# A nanobody against a transposase-like protein from Halorhodospira

A surface that mixes charged and nonpolar groups poses an awkward chemical problem. A binder gains by shielding nonpolar atoms from water, but pays for each polar group it buries without a partner. The site considered here, on the "transposase and inactivated derivatives-like protein" from Halorhodospira, is such a surface, with arginines and an aspartate among aromatic and aliphatic side chains.

The target sequence, which may be one domain of the protein: MHQEVSPQGRCVRFCLTTHGRHPWLARPEAVQRLRTAFRQVARRRPLVWDAAVVLPDAVHGLWRLPPDDPDPRPRWQAAKAHCTRHLRHWPGLPRGRLWRPGVAWWDVDPEAWREALDHIHWEPVRRGLVGRPEGWRYSSYRRCLAAGLYPAGWSGPQGGA

The starting binder, a nanobody (VHH): EVQLVESGGGVVQPGGSLRLSCAASGFTLGMNAMAWYRQAAGIERELIASIQTVGTIYYVDSVKGRFTISRDNSENTMYLQMNSLRAEDTGLYYCARLSMFEFDYDYWGQGTLVTVSS

Predicted complex (target, then binder):
């Protein structure tokens, strides 16, 4: 069985989950720390976000990684470590571990890319946090809408909403 | 530092053609979602074309069939080929890198002016 190398890079979908699903993520200070963490990671190991949603207890992402450095795992490890190091003394966080060990992730074939994009953007609705995807502040949905990827009034993923 | 520099604007007669360029520095253009916007006087910027990382392209109906977005990874440059230009295409044309994780911010160029006049 041969792994094909795509000139467009490797596409991966993932979910980083907080330890115990403690809802510390979806607030300005945490999102700012995530931005800093991933910018720092990207300087050493390039990555591009095709989609991103930050929920109170999870970060959902769809990444494109360059063919010559396609391993997502060091990127997640570095970002989690950065957050832990800079947030461990922040008032109101749980004592001990901030992140669930490991990352739920899988490769996304080109024909599955749109489905992955749609499910990530629908997560805030699926989770009951908002009635429409444009209502969730920490989401790439509005940028994708502005870029023509979604019609106004988009009704969610086909067949599984 | 991320920079986007548009060029190629100018004055052209209706029915004419122009090719706009967007030169990128500080990031790999071909690995990012990119877009062209235009702004006519007294109107908010409007999306006219976009290209996603997977190559999916969108055009607004008013330019479909007349404009072509493309990119050249060896030059780190995005292009907008504009054919069959009309007076309503007059405006300031911007390229943008769409920042999916930073949520509140896109990176924009300074714009290049296109004037279609008879």
């Amino acid at each position: 069985m041969h792994q094909e190398v795509s000139p467009q890079g490797r596409c991966v979908r993932f979910c980083l989950t907080t330890h115990g699903r403690h809802p510390w993520l979806a607030r300005p200070e945490a999102v700012q720390r995530l931005r800093t963490a991933f910018r720092q990671v990207a300087r050493r190991r390039p990555l591009v976000w095709d989609a991103a949603v930050v929920l109170p207890d999870a970060v959902h992402g769809l990444w494109r990684l360059p063919p010559d450095d396609p391993d997502p795992r060091p990127r997640w490890q570095a970002a989690k470590a950065h957050c832990t190091r800079h947030l461990r003394h922040w008032p109101g966080l749980p004592r001990g571990r901030l992140w669930r060990p490991g990352v739920a992730w899988w490769d996304v074939d080109p024909e599955a890319w749109r489905e992955a994009l749609d499910h990530i953007h629908w997560e805030p609705v699926r989770r009951g946090l908002v009635g429409r995807p444009e209502g969730w502040r920490y989401s790439s949905y509005r940028r994708c809408l502005a870029a023509g990827l979604y019609p106004a009034g988009w009704s969610g993923p086909q067949g599984g909403a | 530092e991320v920079q986007l520099v548009e060029s190629g604007g100018g004055v052209v007669q209706p029915g004419g053609s122009l090719r706009l360029s967007c030169a990128a520095s500080g990031f790999t253009l071909g690995m990012n979602a990119m877009a062209w916007y235009r702004q006519a006087a007294g109107i908010e910027r409007e999306l006219i074309a976009s290209i996603q990382t997977v190559g999916t392209i969108y055009y607004v109906d008013s330019v479909k069939g007349r404009f072509t977005i493309s990119r050249d990874n060896s030059e780190n440059t995005m292009y907008l080929q504009m054919n069959s230009l009309r007076a309503e295409d007059t405006g300031l044309y911007y390229c943008a890198r769409l920042s999916m994780f930073e949520f509140d911010y896109d990176y924009w160029g300074q714009g290049t002016l296109v004037t279609v006049s008879s």

Residues are numbered sequentially along each chain, so the nanobody's numbers do not follow an antibody scheme. All structures and outcomes here are computed rather than measured, with the effect of each substitution inferred from how a predicted interface is rated.

Each mutant is compared with the baseline, meaning the best design so far. At the outset, all three of the nanobody's binding loops (CDR1, CDR2 and CDR3) touch the target.

## CDR3 beside the target's R143

The binder bearing S99D is predicted to perform like the baseline. In CDR3, S99 forms a hydrogen bond to the target's R143 through its backbone, and D99 does the same. An aspartate near an arginine might suggest a salt bridge, but none appears, and a backbone bond needs no particular side chain. S99 stays.

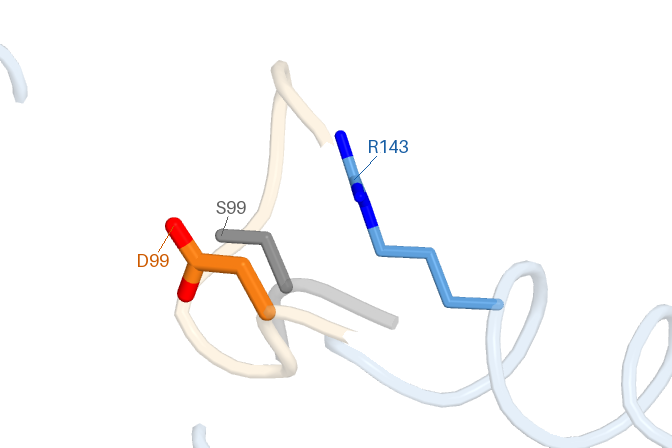
The binder's S99D beside target R143, with the old side chain in gray, the new one in orange and the target in blue. Only one of the repeated predictions is pictured each time, with dashes for its possible hydrogen bonds; only those that persist from model to model count as bonds in the text.

What M100D does, in the prediction, is leave binding as it was. The neighboring CDR3 residue M100 lies against the target's W49, D50, S140, R143 and C144, whereas D100 makes only a backbone hydrogen bond to R143. Elsewhere, binder Y37 gains a hydrogen bond to the backbone of target A146, and binder L98 meets target A147. These gains may offset the lost packing. M100 is retained.

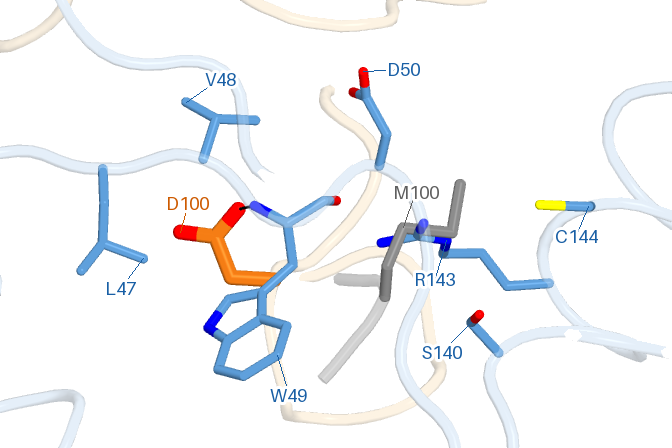
The binder's M100D among target residues including W49, D50, S140, R143 and C144.

## Contacts with the target's R64 and S139

In terms of predicted binding, T53D is a large step backward. T53, in CDR2, rests against the target's D50 and R64 and forms hydrogen bonds with both. The mutant cannot be placed reliably on the target, so any explanation rests on the old contacts. A hydroxyl can both donate and accept hydrogen bonds, while a carboxylate only accepts and would probably be repelled by target D50.

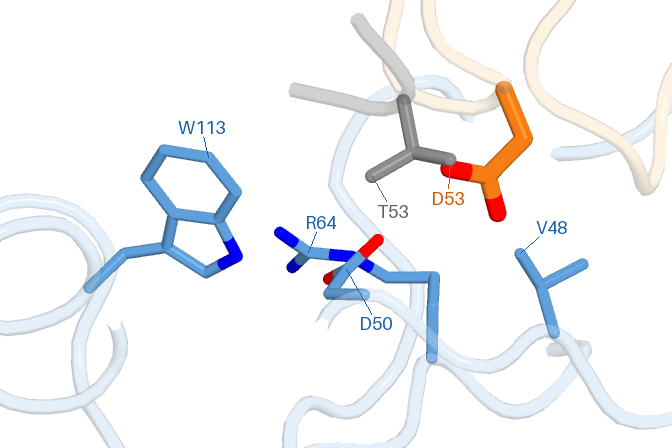
The binder's T53D with target V48, D50, R64 and W113.

The binder bearing F103S underperforms the baseline in the prediction. F103, in CDR3, touches target S139 and makes a backbone hydrogen bond to target R143. With serine there, no dependable arrangement of the complex emerges. The phenyl ring may supply useful nonpolar surface or help shape the loop, and the starting design remains the baseline.

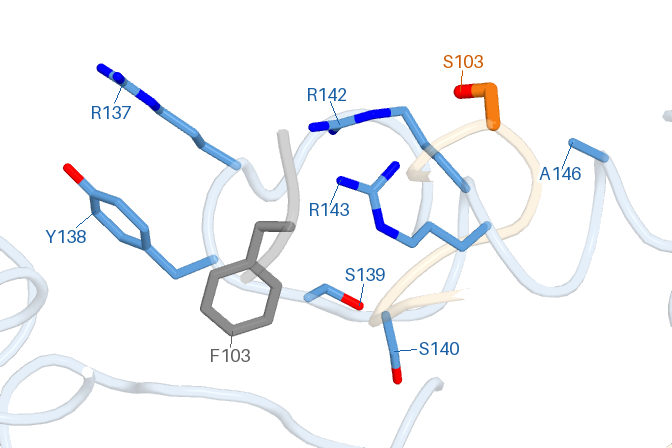
The binder's F103S, laid onto the earlier design's pose, with target residues including Y138, S139, S140 and R143.

## CDR2 and the patch around the target's A147

What Q52F does is greatly boost predicted binding. Q52, in CDR2, lies against the target's W113 and L149, which puts a polar amide beside nonpolar side chains. F52 keeps both partners and also reaches target A147, although binder T53 stops packing against target D50. The likely gain comes from covering this patch more fully with a group that sheds water easily. Q52F is carried forward into the new baseline.

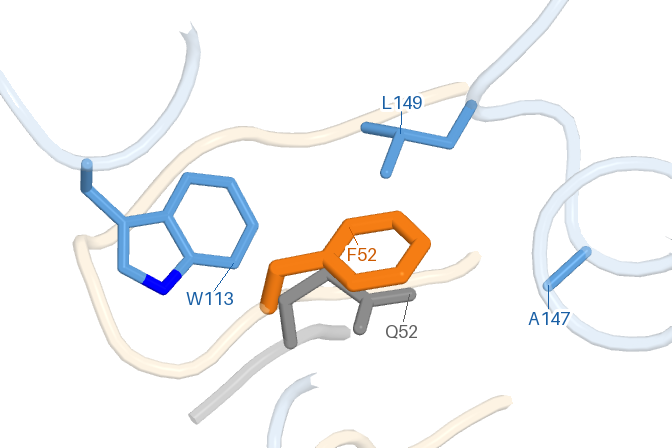
The binder's Q52F with target W113, A147 and L149.

In terms of modelled binding, F52P is a severe loss. The ring's contacts with target W113, A147 and L149 disappear, and proline finds no lasting partner. New contacts in CDR3, from F103 to target V54 and a salt bridge from D104 to target R35, do not compensate. Proline is probably too short to cover the patch, and its restricted backbone may also distort CDR2.

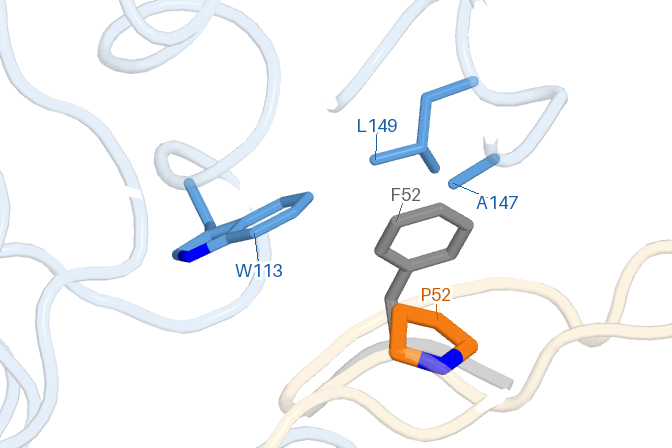
The binder's F52P with target W113, A147 and L149.

The binder bearing S50F is predicted to fall far below the baseline. S50, also in CDR2, forms a hydrogen bond with the backbone of target A147. F50 trades that bond for packing against target R143 and A147, and binder T56 gains contact with target W113. Meanwhile the binder's F52, Y58 and M31 lose the target's A147, G148 and L65, respectively. A second ring here seems to crowd out its neighbors.

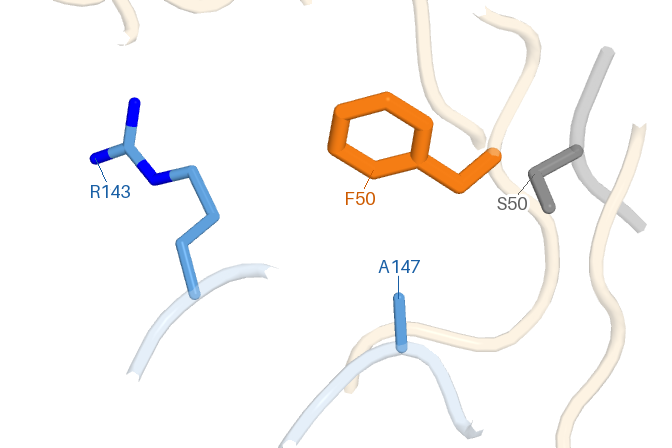
The binder's S50F with target R143 and A147.

What S50E does is reduce expected binding. E50 only grazes target A147, and the hydrogen bond is gone. Binder F52 loses target W113, while CDR3 picks up contacts with the target's Y138, R39 and V54. Both replacements for S50 are larger and both give up its bond, which suggests that the position suits a short side chain with a hydroxyl.

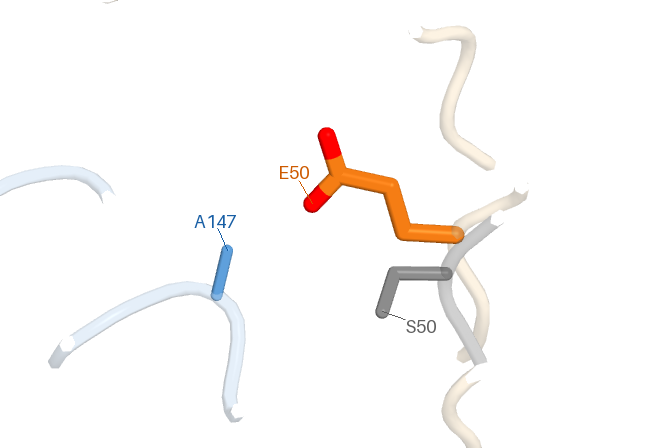
The binder's S50E beside target A147.

## Along the target from R143 to G148

In terms of computed binding, S99Y is a step backward. Y99 keeps the backbone hydrogen bond to target R143 and adds no contact of its own. Binder E102 switches its backbone hydrogen bond from target R35 to R143, and binder T53 again packs against target D50. Since the smaller aspartate is tolerated in the starting design, the ring's bulk may be unsettling CDR3.

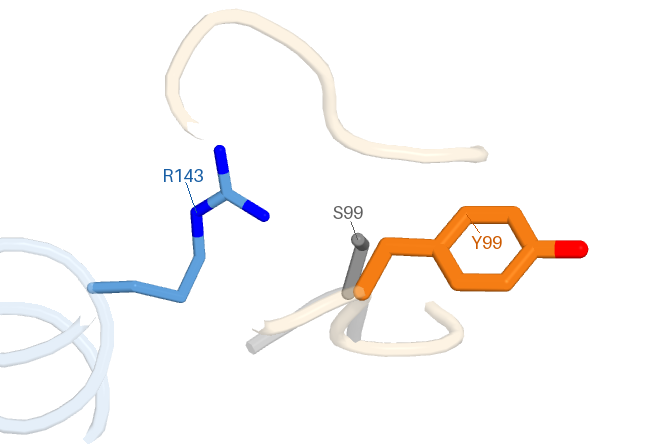
The binder's S99Y beside target R143.

The binder bearing Y58W is predicted to underperform the baseline. Y58, in CDR2, lies on target G148, where the lack of a side chain lets a ring approach the backbone. W58 keeps that contact and adds target A147, so the contacts alone do not explain the loss. The larger indole may simply fit less comfortably.

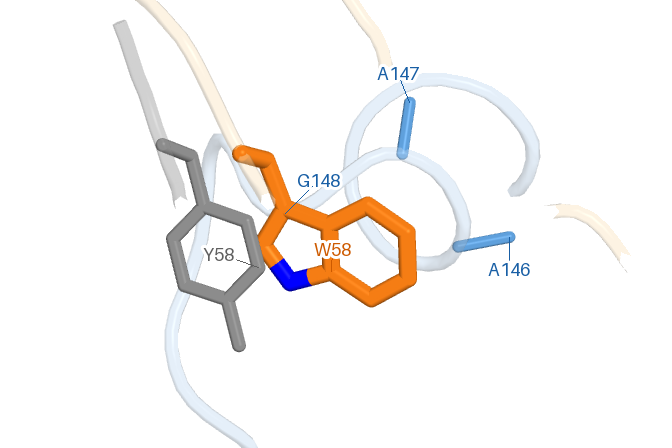
The binder's Y58W with target A146, A147 and G148.

What Y58H does is improve predicted binding. H58 rests on target G148 just as Y58 does, and no new partner accounts for the gain. One possibility is that a compact, polar ring suits this stretch of backbone better than a larger one. Y58H joins Q52F in the baseline.

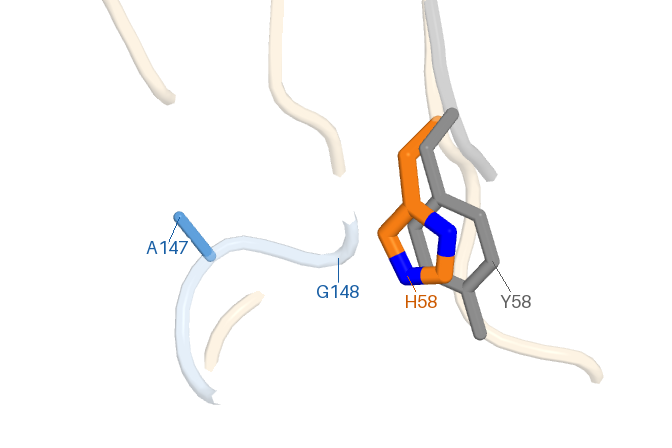
The binder's Y58H with target A147 and G148.

## CDR1 and CDR2 around the target's R64

In terms of predicted binding, T53S is neither a gain nor a loss. In this baseline, T53 packs against target R64 and forms a hydrogen bond with it. S53 preserves both interactions and adds a hydrogen bond to target D50. Read alongside T53D, this suggests that the neutral hydroxyl matters and the methyl group is dispensable. The baseline keeps T53.

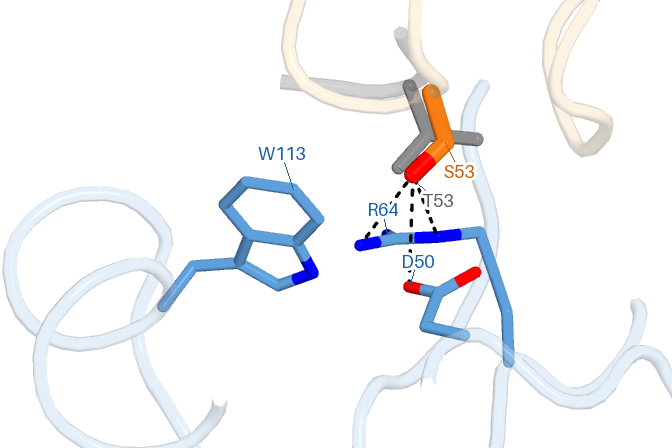
The binder's T53S with target D50, R64 and W113.

The binder bearing M31Y does far worse than the baseline in the prediction. M31, in CDR1, fits against the target's Q8, R64, L65 and P66. Y31 keeps Q8 and P66, adds target P67 and forms a hydrogen bond to the backbone of target P7, but leaves R64 and L65.

CDR3 changes too: E102 loses its salt bridge with target R35 and F103 loses target R35 and F38, while F101 gains target L34 and R35 and M100 gains target S140. A rigid ring may be unable to follow the surface as flexible methionine does, with effects that spread across the interface.

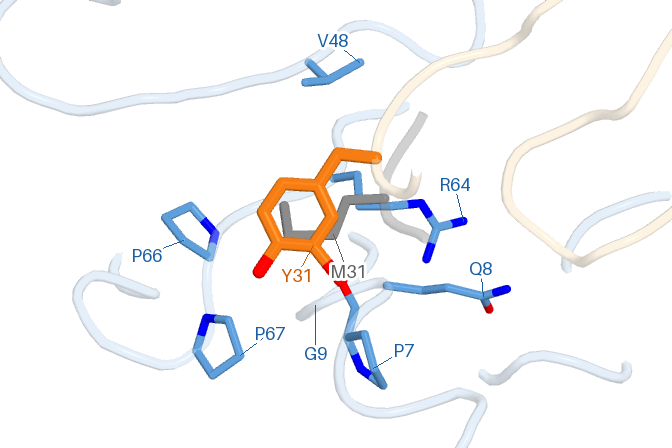
The binder's M31Y among target residues including P7, Q8, R64, P66 and P67.

## CDR2 against the target's A147, G148 and L149

What F52I does is sharply reduce modelled binding. In the current baseline, F52 touches target A147 and L149. I52 touches target W113 and L149 but misses A147, and binder F103 loses its backbone hydrogen bond to target R39. Isoleucine is strongly hydrophobic, so its shorter, branched shape is the likelier problem.

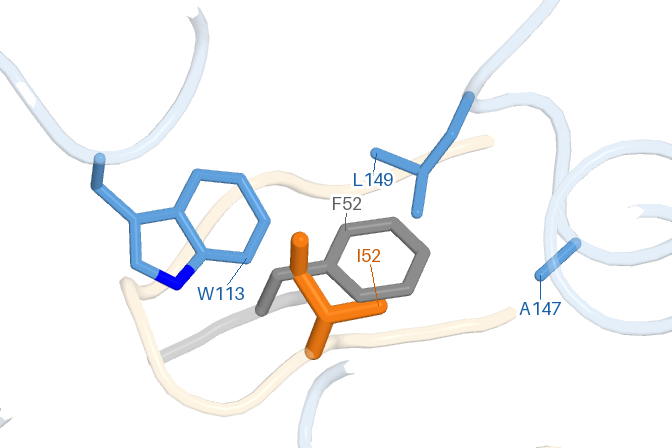
The binder's F52I with target W113, A147 and L149.

In terms of expected binding, H58Q is a large step backward. Q58 still lies on target G148, so the contacts again leave the result unexplained. Glutamine resembles histidine in polarity and rough size, but it is more flexible and has no ring. A preference for a small, flat ring would fit all the residues tried here.

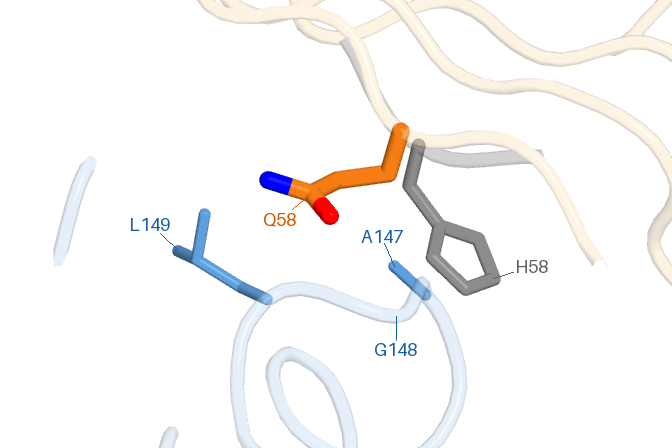
The binder's H58Q with target A147, G148 and L149.

The binder bearing F52L is predicted to trail the baseline by a wide margin. L52 keeps target L149 but loses A147, and the nanobody settles in a different position. Binder S50 and H58 now pack against target A147, and binder M100 against target S140. However, binder M31 leaves target L65 and P66, and binder T53 no longer packs against target R64. The phenyl ring may therefore help set how the whole binder sits.

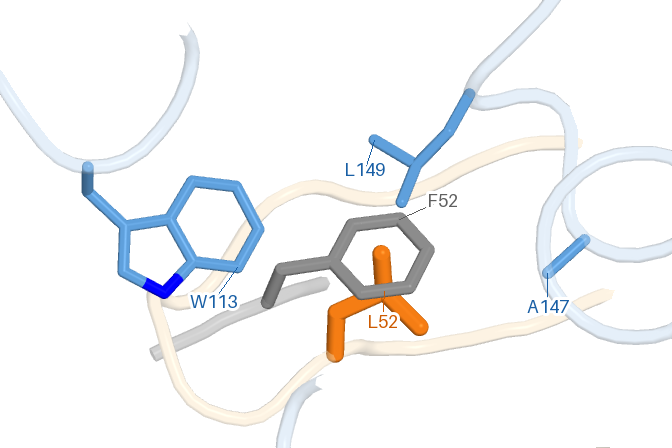
The binder's F52L with target W113, A147 and L149.

What F52Y does is greatly weaken predicted binding, although it adds only a hydroxyl. Y52 touches target W113 and L149 and gives up A147. In CDR3, E102 loses its salt bridge with target R35, and F103 its backbone hydrogen bond to target R39. The hydroxyl finds no hydrogen-bond partner on the target and may push the ring out of place. F52 stays.

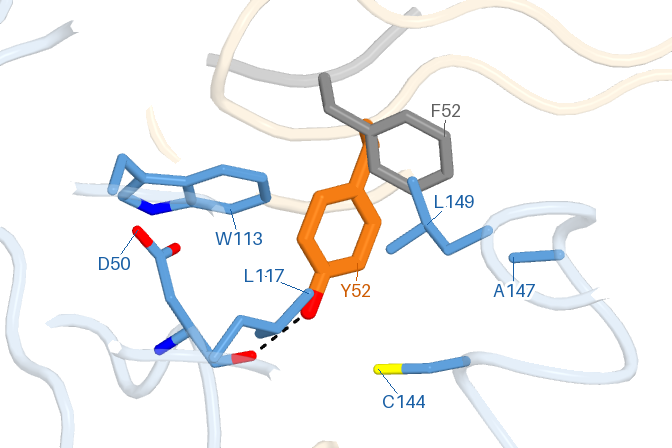
The binder's F52Y with target D50, W113, L117, C144, A147 and L149.

## CDR3 at the target's C144

In terms of computed binding, M100Y is a loss relative to the baseline. Here M100 lies against target D50 and C144, whereas Y100 keeps C144 and exchanges D50 for target R143 and A147. Aspartate is tolerated at this position in the starting design, so methionine itself may not be essential. A bulky, rigid ring is more plausibly what fits poorly.

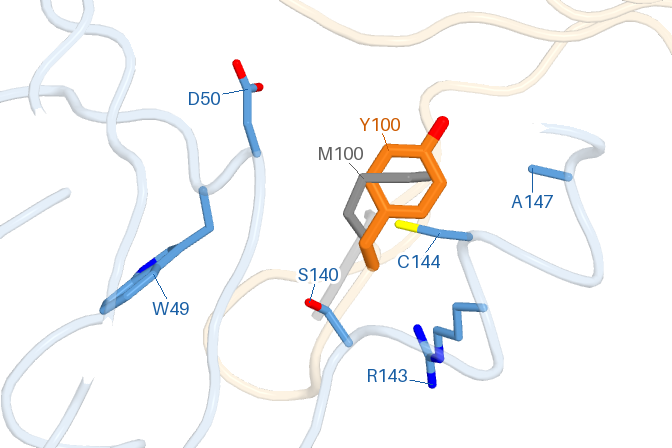
The binder's M100Y with target W49, D50, S140, R143, C144 and A147.

## The interface as a whole

The best design carries Q52F and Y58H. It is predicted to bind far better than the starting nanobody, and its interface is modelled with confidence.

Its sequence: EVQLVESGGGVVQPGGSLRLSCAASGFTLGMNAMAWYRQAAGIERELIASIFTVGTIHYVDSVKGRFTISRDNSENTMYLQMNSLRAEDTGLYYCARLSMFEFDYDYWGQGTLVTVSS

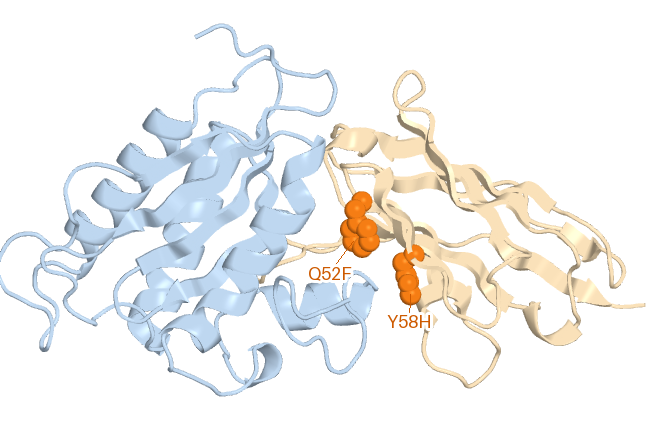
The whole final complex, with the target in pale blue, the binder in pale orange and the side chains changed by Q52F and Y58H as orange spheres.

The predictions point most clearly to CDR2. They favor phenylalanine at binder position 52, against the target's A147 and L149. It is the only residue tried there that reaches A147, and glutamine, proline, isoleucine, leucine and tyrosine all fare far worse. At binder position 58 they favor histidine on target G148, ahead of larger rings or a flexible amide. Small hydroxyl side chains suit the nearby polar contacts: serine at binder position 50 for the backbone of target A147, and threonine or serine at position 53 for target R64.

In the other loops, the predictions favor flexible methionine over tyrosine at binder positions 31 and 100, and phenylalanine over serine at 103. Although CDR3 keeps its sequence, it sits differently in the final model, so its exact contacts deserve some caution. There, binder F103 lies against target L34, R35, F38 and W49, and binder F101 against target A52, Y138, S139 and S140. Binder E102 forms a salt bridge with target R35, though neither E102 nor F101 is tested by substitution.

The predictions disfavor acidic side chains at binder positions 50 and 53, and added aromatic bulk at 31, 50, 58, 99 and 100, even where it brings new contacts. What they favor for this target is a closely fitted phenyl ring on its nonpolar patch, flanked by compact side chains that leave the ring room and keep their own hydrogen bonds.